The starting design is a nanobody that sits against an iron-sulfur cluster assembly accessory protein from a Gammaproteobacteria bacterium.

Target: MLTITADAAAFIRQSAEQGNAQGLSLRVAAQRKESGEIEYAIGFDEATDDDIEFKTADVKVIVSPVYADLLQNCVMDYAEITPGERRIIFMNPNDPAYVPPTNVSGDVPQK

Starting nanobody: EVQLVESGGGLVQAGGSLRLSCVASGITSDNTSLAWYRQPPGNERDWVATIGEKIKFYADSVKGRFTVSRDNAKNTLYLQMNSLEPEDTATYYCWDFGRAIWGQGTLVTVSS

Modelled complex:
Amino acid sequence: MLTITADAAAFIRQSAEQGNAQGLSLRVAAQRKESGEIEYAIGFDEATDDDIEFKTADVKVIVSPVYADLLQNCVMDYAEITPGERRIIFMNPNDPAYVPPTNVSGDVPQK
Amino acid sequence: EVQLVESGGGLVQAGGSLRLSCVASGITSDNTSLAWYRQPPGNERDWVATIGEKIKFYADSVKGRFTVSRDNAKNTLYLQMNSLEPEDTATYYCWDFGRAIWGQGTLVTVSS
Repeated sequence: MLTITADAAAFIRQSAEQGNAQGLSLRVAAQRKESGEIEYAIGFDEATDDDIEFKTADVKVIVSPVYADLLQNCVMDYAEITPGERRIIFMNPNDPAYVPPTNVSGDVPQK
Repeated sequence: EVQLVESGGGLVQAGGSLRLSCVASGITSDNTSLAWYRQPPGNERDWVATIGEKIKFYADSVKGRFTVSRDNAKNTLYLQMNSLEPEDTATYYCWDFGRAIWGQGTLVTVSS
């Protein structure tokens, strides 16, 4: 199941207000590329009868059953990638491009 | 600093076609989603289409008629609009979801 961090949820709600989409759900789409990596697309949309609908971090989310398995155990975050640059990122164990944080480097994990 | 500029709007008769462009100044090569929205006169801004790298999805009202695409070498987002209807009349905006920025919009008017 896809989950969304508090930081990502706050950003999504701000984006919904700016785009006048507060009554819509967040659509998260995924596709496995020929490389084996996963491509993502996100936006606001209305749910259809075929969508999987759920709520995480007070955000209504829709995904298609066609690709829902690609998002299993995925965490969507809004993080500073470099100083001054924030973006939505996907921490997805199903994605070969994902490198999980190392917690043996002397940093204290927050979980 | 990233800025988005839409172009290609104009007056077109019902059944006609238009192609909108949105040029981004800046880098959009990561997993940033780009989208088209539209605001009909006197109405709320409605989502139209979204494109990731190659994944595309569309509002039901435009499915089969509109095609979104992008050219990363030109930092340009496109919306091909076919079989236009008067209900498609709106100011069309491009949106960079990852950075939460809008373009200034381009007006499309579809006459009956």

Residues are numbered sequentially along each chain, without an antibody scheme. All structures and binding changes here come from computation, and none has been checked by experiment.

The binder's CDR2 lies along a target strand, with the backbone of E53, K54 and I55 hydrogen-bonded to target E39, and F57 covering target A41 to G43. In CDR3, W95 rests against target S15, F97 meets a hydrophobic patch, and R99 pairs with target E85. Each round alters the parent, the best design so far.

Round 1 combines D30V in CDR1, F57S in CDR2 and F97R in CDR3, and predicted affinity falls sharply. The variant cannot be placed reliably. Binder D30 had no stable contact, but F57 covered target R27, A41, I42 and G43, and F97 touched target F11, L26, I42 and F44. Trading those rings for a small polar group and a charge is a plausible cause, though no swap is isolated.

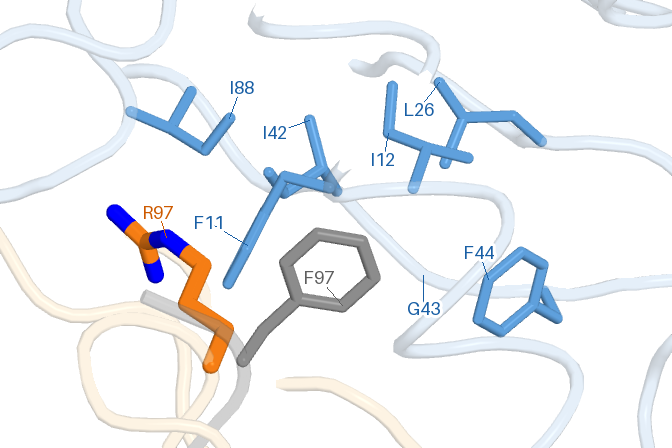
F97R, overlaid on the parent's pose near target F11, L26, I42 and F44, with the old side chain gray, the new one orange and target residues blue. Throughout, dashed lines are the polar contacts of just the one model drawn; the text follows the consensus of the predictions, so the two can differ.

Round 2 tries I55H in CDR2, and the predicted effect is strongly negative. The isoleucine fitted among target A29, A30, Q31, E39 and A41. Histidine yields no dependable pose, perhaps because a flat, polar ring suits this site less than an aliphatic chain.

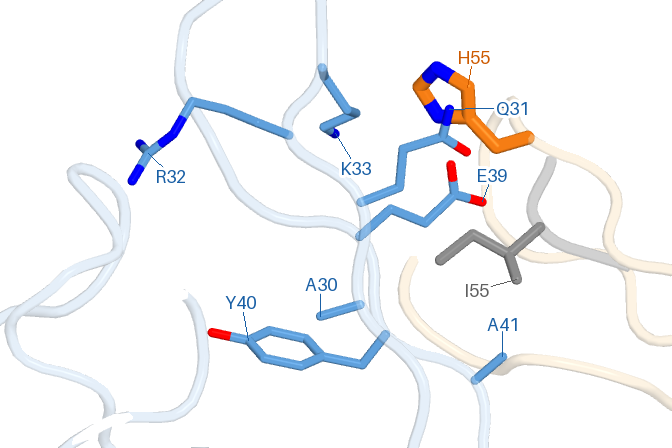
I55H beside target A30, Q31, E39 and A41.

With G98Y in CDR3, round 3 leaves predicted affinity about level. Glycine only grazed the target, whereas tyrosine reaches target I42 and I88. However, binder F97 loses target F11, and binder R99 loses its salt bridge to target E85. Gains and losses may cancel, and the parent stays.

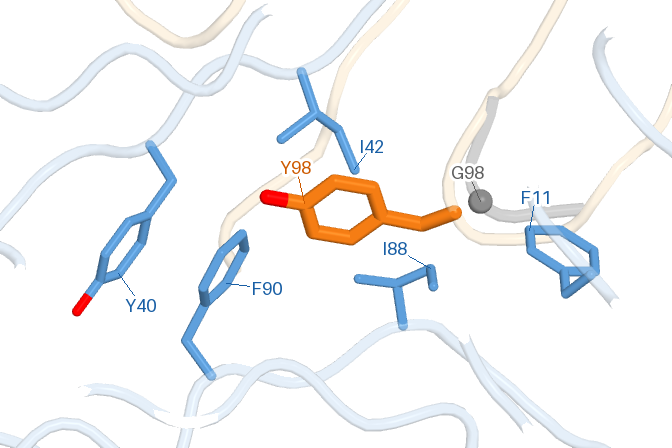
G98Y near target I42 and I88.

Round 4, E53S in CDR2, comes out far behind in the prediction. The glutamate formed a salt bridge with target K33 and lay against target E39, despite their like charges. The variant has no trustworthy pose, but serine is uncharged and probably too short to keep either side-chain contact.

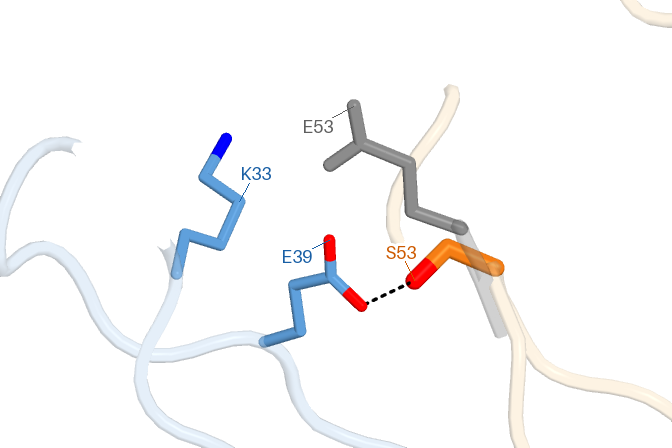
E53S with target K33 and E39.

Round 5 makes W95H, G98Y and R99Y together in CDR3, and predicted affinity rises. Binder H95 hydrogen-bonds to target S15, which tryptophan merely touched. Y98 meets target I42, R87 and F90 and forms a backbone-to-backbone hydrogen bond with I88. Y99 replaces the salt bridge to target E85 with a hydrogen bond and lies against target R87, removing a clash of positive charges. In the binder's framework, Y37 and R45 gain hydrogen bonds to the backbone of target F44 and G19, while a few contacts elsewhere lapse.

G98Y alone was neutral, so the gain seems to need at least one of its companions. All three swaps enter the new parent.

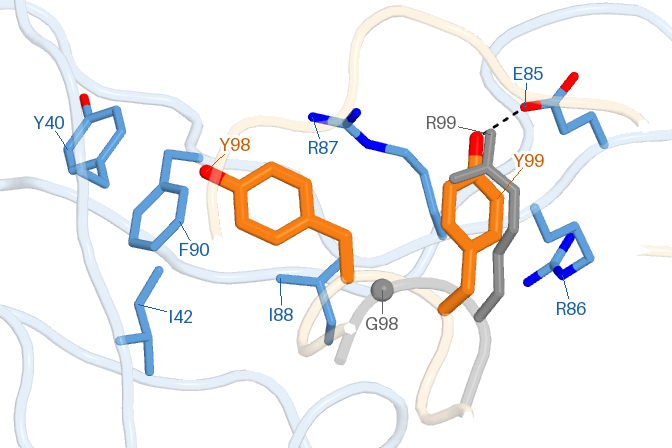
G98Y and R99Y among target I42, E85, R87, I88 and F90.

In round 6, K54T in CDR2 makes little predicted difference. Threonine keeps the backbone hydrogen bond to target E39 and adds another to the same residue, while binder S29 loses its bond to target R87. An extra hydrogen bond need not pay, possibly because it replaces one with water. The parent keeps K54.

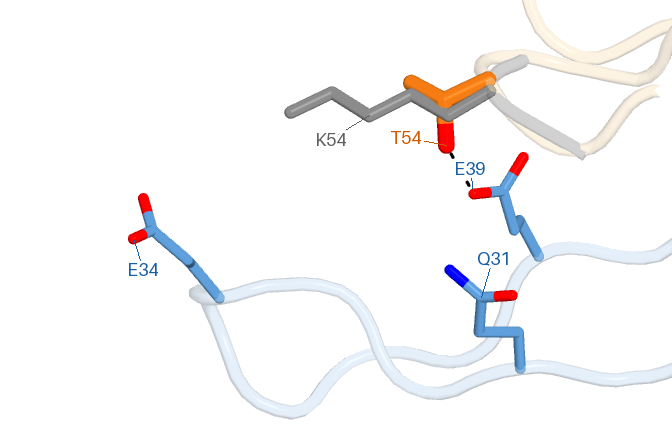
K54T near target Q31 and E39.

Round 7 brings T28N in CDR1, and the predicted effect is negligible. Threonine only brushed target E85, and asparagine finds no lasting partner. The position appears peripheral, and the swap is dropped.

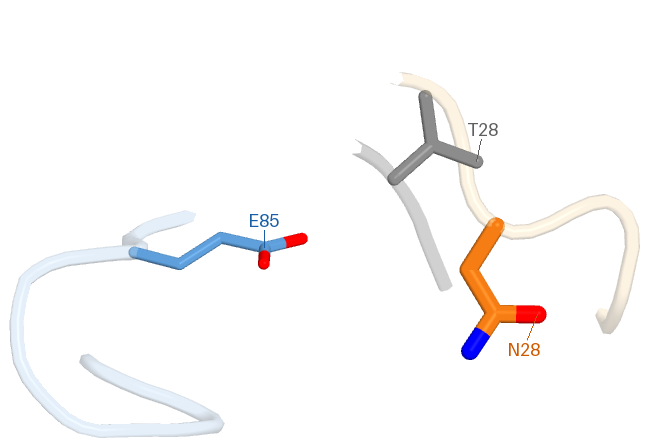
T28N and target E85.

Round 8 tests Y98R in CDR3, and predicted affinity drops steeply. Arginine retains the backbone bond to target I88 and the contact with F90, but gives up I42 and sets a positive charge beside target R87. Repulsion is a likely cause, and binder F97 also loses touch with target M76.

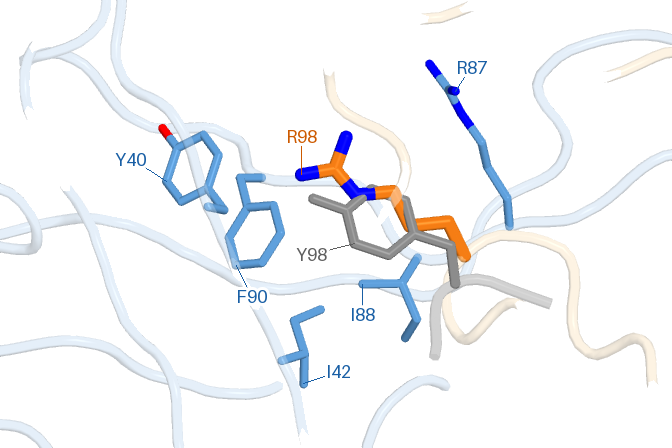
Y98R amid target I42, R87, I88 and F90.

Round 9, I55L in CDR2, comes out ahead in the prediction. Leucine keeps target A30, Q31, E39 and A41, and exchanges Y40 for A29. Nearby, binder T50 gains a hydrogen bond to the backbone of target I42, although binder Y98 loses contact with that residue. Moving the side chain's branch point outward may let the loop settle more snugly. L55 is carried forward.

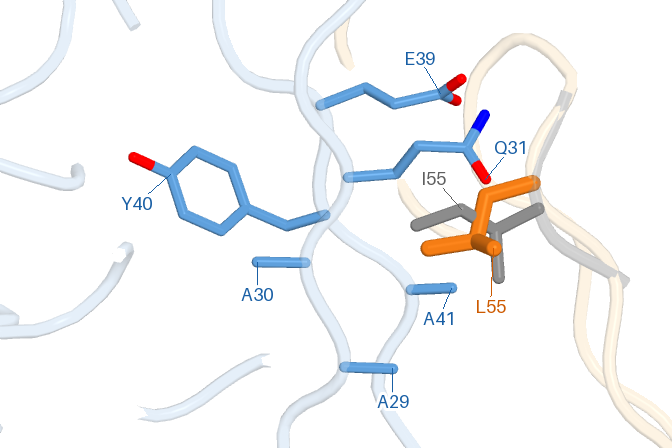
I55L against target A29, A30, Q31, E39, Y40 and A41.

For F57L in CDR2, round 10, the predicted effect is positive. Leucine holds on to target A29 and A41, releases R27 and I42, and reaches Y67, which binder L55 now touches too. The smaller side chain seems to let both leucines nestle into one hydrophobic patch. This variant becomes the parent.

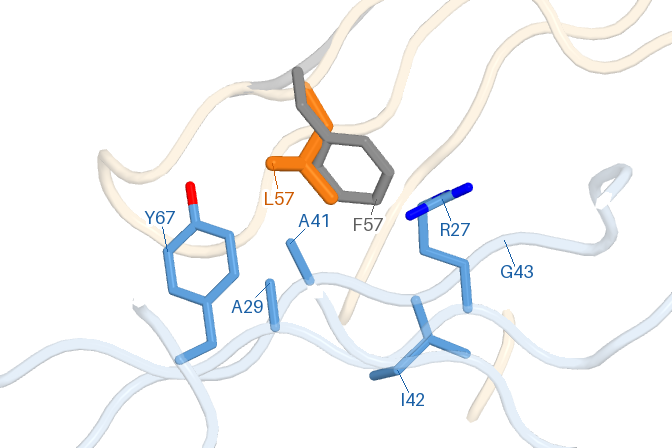
F57L with target R27, A29, A41, I42 and Y67.

Round 11 introduces G52Y in CDR2, and predicted affinity falls a long way. Where glycine skimmed target E39 to A41, tyrosine presses against them and hydrogen-bonds to target K111. Yet binder T50 and E53 lose their hydrogen bonds to target I42 and E39, and like charges draw close, including binder E53 and target E39. The ring probably wedges the loop off the strand.

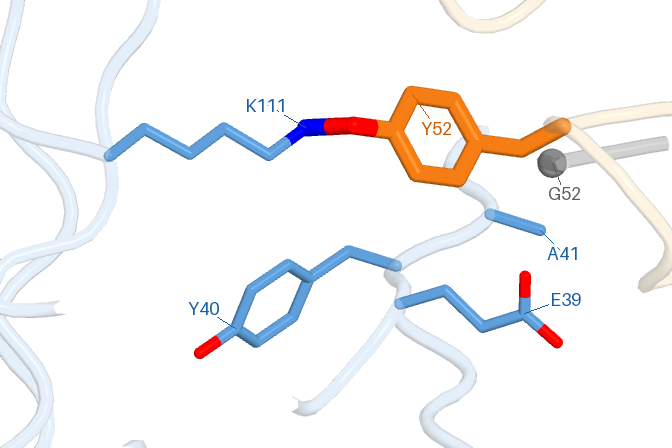
G52Y beside target E39, Y40, A41 and K111.

Round 12, N31D in CDR1, finishes even in the prediction. A salt bridge to target R87 replaces a backbone hydrogen bond to it, and binder Y98 loses its packing against target I88. The exchange appears to bring no net benefit, so N31 stays.

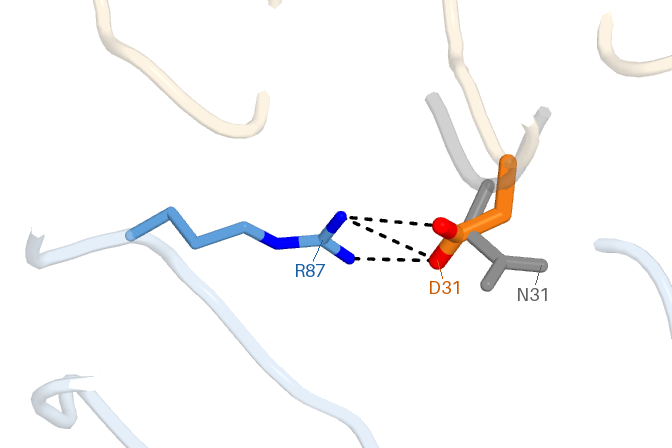
N31D next to target R87.

Round 13 joins N31G, L57Y and Y99H, one in each CDR, and the predicted effect is heavily negative. Binder G31 lets go of target R87. Y57 leaves target A29, A41 and Y67 and only grazes R27, while H99 loses the hydrogen bond to target E85. Binder T50 and E53 also lose hydrogen bonds to the target strand. With every changed site weakened, the blame cannot be divided.

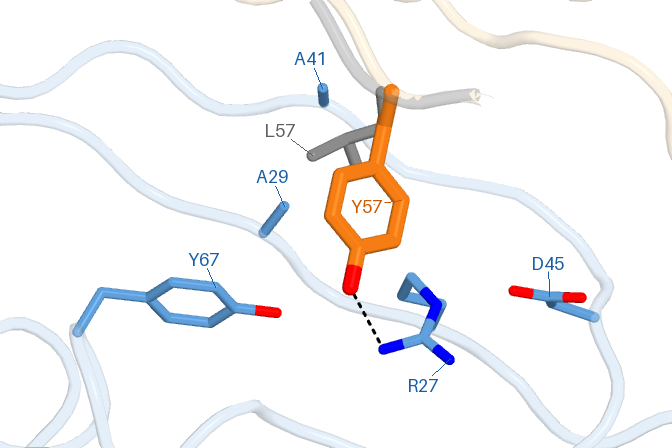
L57Y near target R27, A29, A41 and Y67.

After Y98L in CDR3, round 14, predicted affinity holds steady. Like tyrosine, leucine touches target R87, I88 and F90 and makes the backbone bond to I88. Uncharged bulk therefore seems sufficient here, without a ring or hydroxyl. The parent retains Y98.

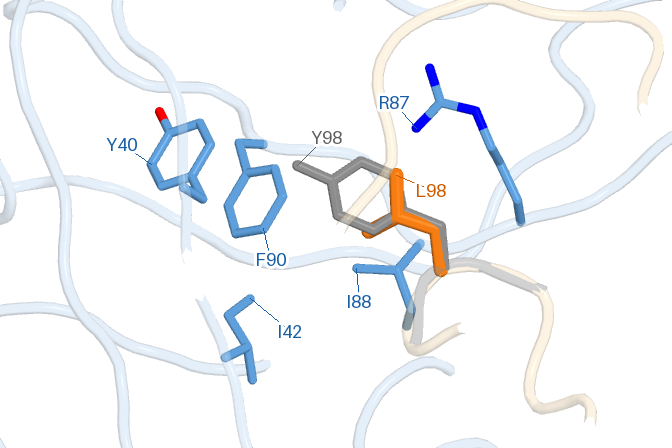
Y98L by target R87, I88 and F90.

Round 15, H95L in CDR3, lands well behind in the prediction. Leucine contacts target F44 but cannot keep histidine's hydrogen bond to target S15, and binder F97 shifts from target M76 toward F44. New hydrophobic contacts apparently do not make up for this polar anchor.

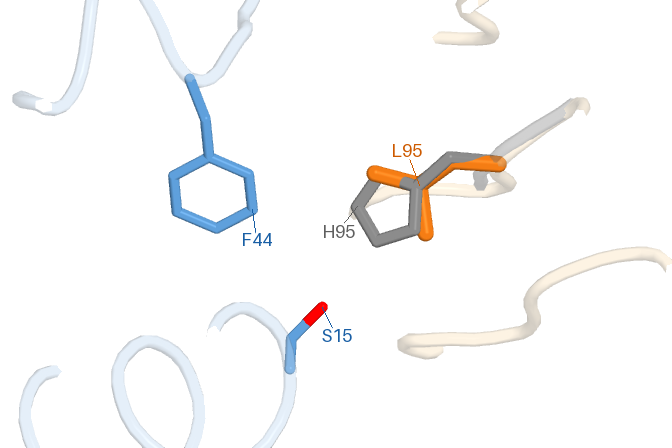
H95L with target S15 and F44.

Round 16 combines N31D in CDR1 with E53Y and L57I in CDR2, and predicted affinity is essentially unchanged. Binder Y53 loses the salt bridge to target K33, but still lies against K33 and E39 and keeps its backbone bond. Binder D31 now pairs with K33 instead of bonding to target R87. I57 preserves leucine's contacts and adds target R27. Compared with E53S, this suggests that position 53 can do without its charge if bulk remains, though D31 may be compensating. None of these swaps is kept.

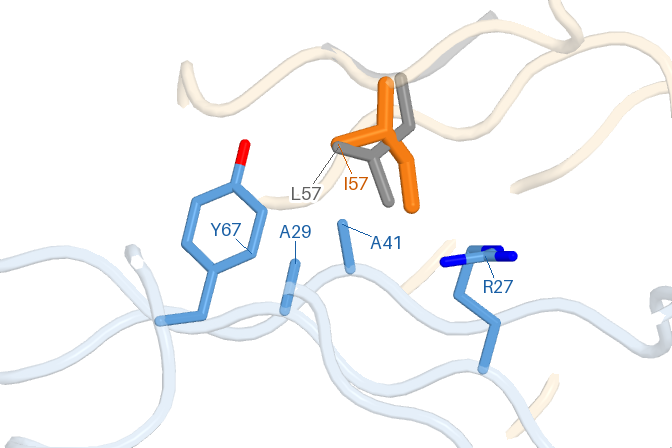
L57I among target R27, A29, A41 and Y67.

Round 17 makes F97Q in CDR3, and predicted affinity declines sharply. The ring sat among target I12, L26, I42, M76 and I88, whereas glutamine reaches only I42. Binder N31 and T50 also lose hydrogen bonds to the target. A polar amide probably leaves this oily pocket poorly filled.

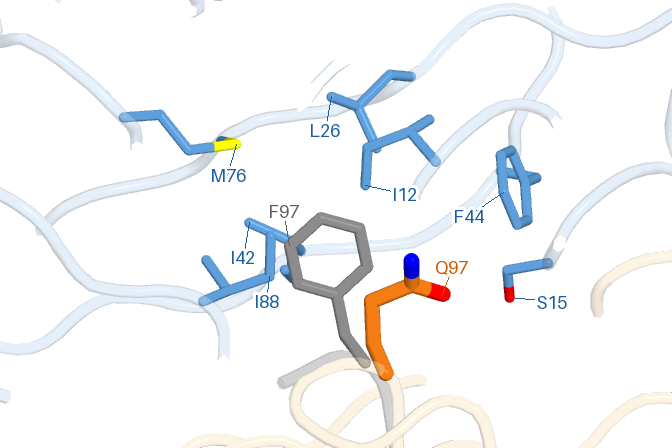
F97Q with target I12, L26, I42, M76 and I88.

The best design is the parent from round 10, carrying I55L, F57L, W95H, G98Y and R99Y. Its interface is modelled with confidence, and its predicted affinity is far above that of the start.

Final nanobody: EVQLVESGGGLVQAGGSLRLSCVASGITSDNTSLAWYRQPPGNERDWVATIGEKLKLYADSVKGRFTVSRDNAKNTLYLQMNSLEPEDTATYYCHDFYYAIWGQGTLVTVSS

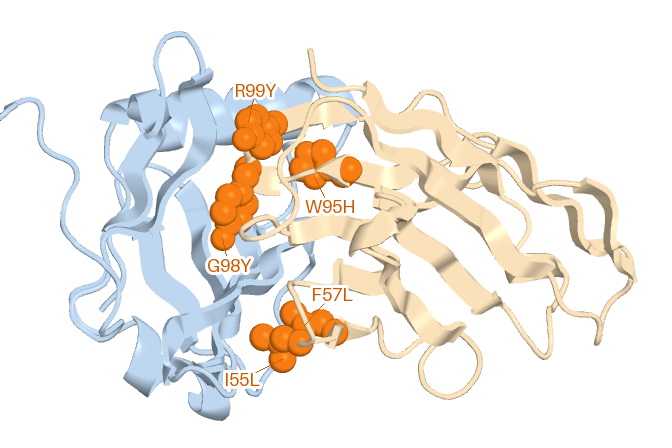
The whole final complex, with the target pale blue, the binder pale orange and the side chains that differ from the start as orange spheres.

Against this target, the predictions favor a hydrophobic grip from both CDR2 and CDR3, edged with hydrogen bonds. In CDR2, they favor leucine at binder positions 55 and 57, over target A29, A41 and Y67, with isoleucine at 57 tolerated in combination. Glycine at 52 appears to leave room for bonding along the target strand from E39 to I42. Position 53 does best with a side chain long enough to reach target K33.

In CDR3, the predictions favor F97 in the hydrophobic pocket, H95 bonded to target S15, and tyrosine or leucine at 98 against I88 and F90. Y99 suits target E85 and R87, though it is never tested alone. Binder positions 28, 31 and 54 accept the single swaps tried without predicted gain. The predictions argue against bulk at 52, a short side chain at 53, histidine at 55, leucine at 95, polar residues at 97 and positive charge at 98.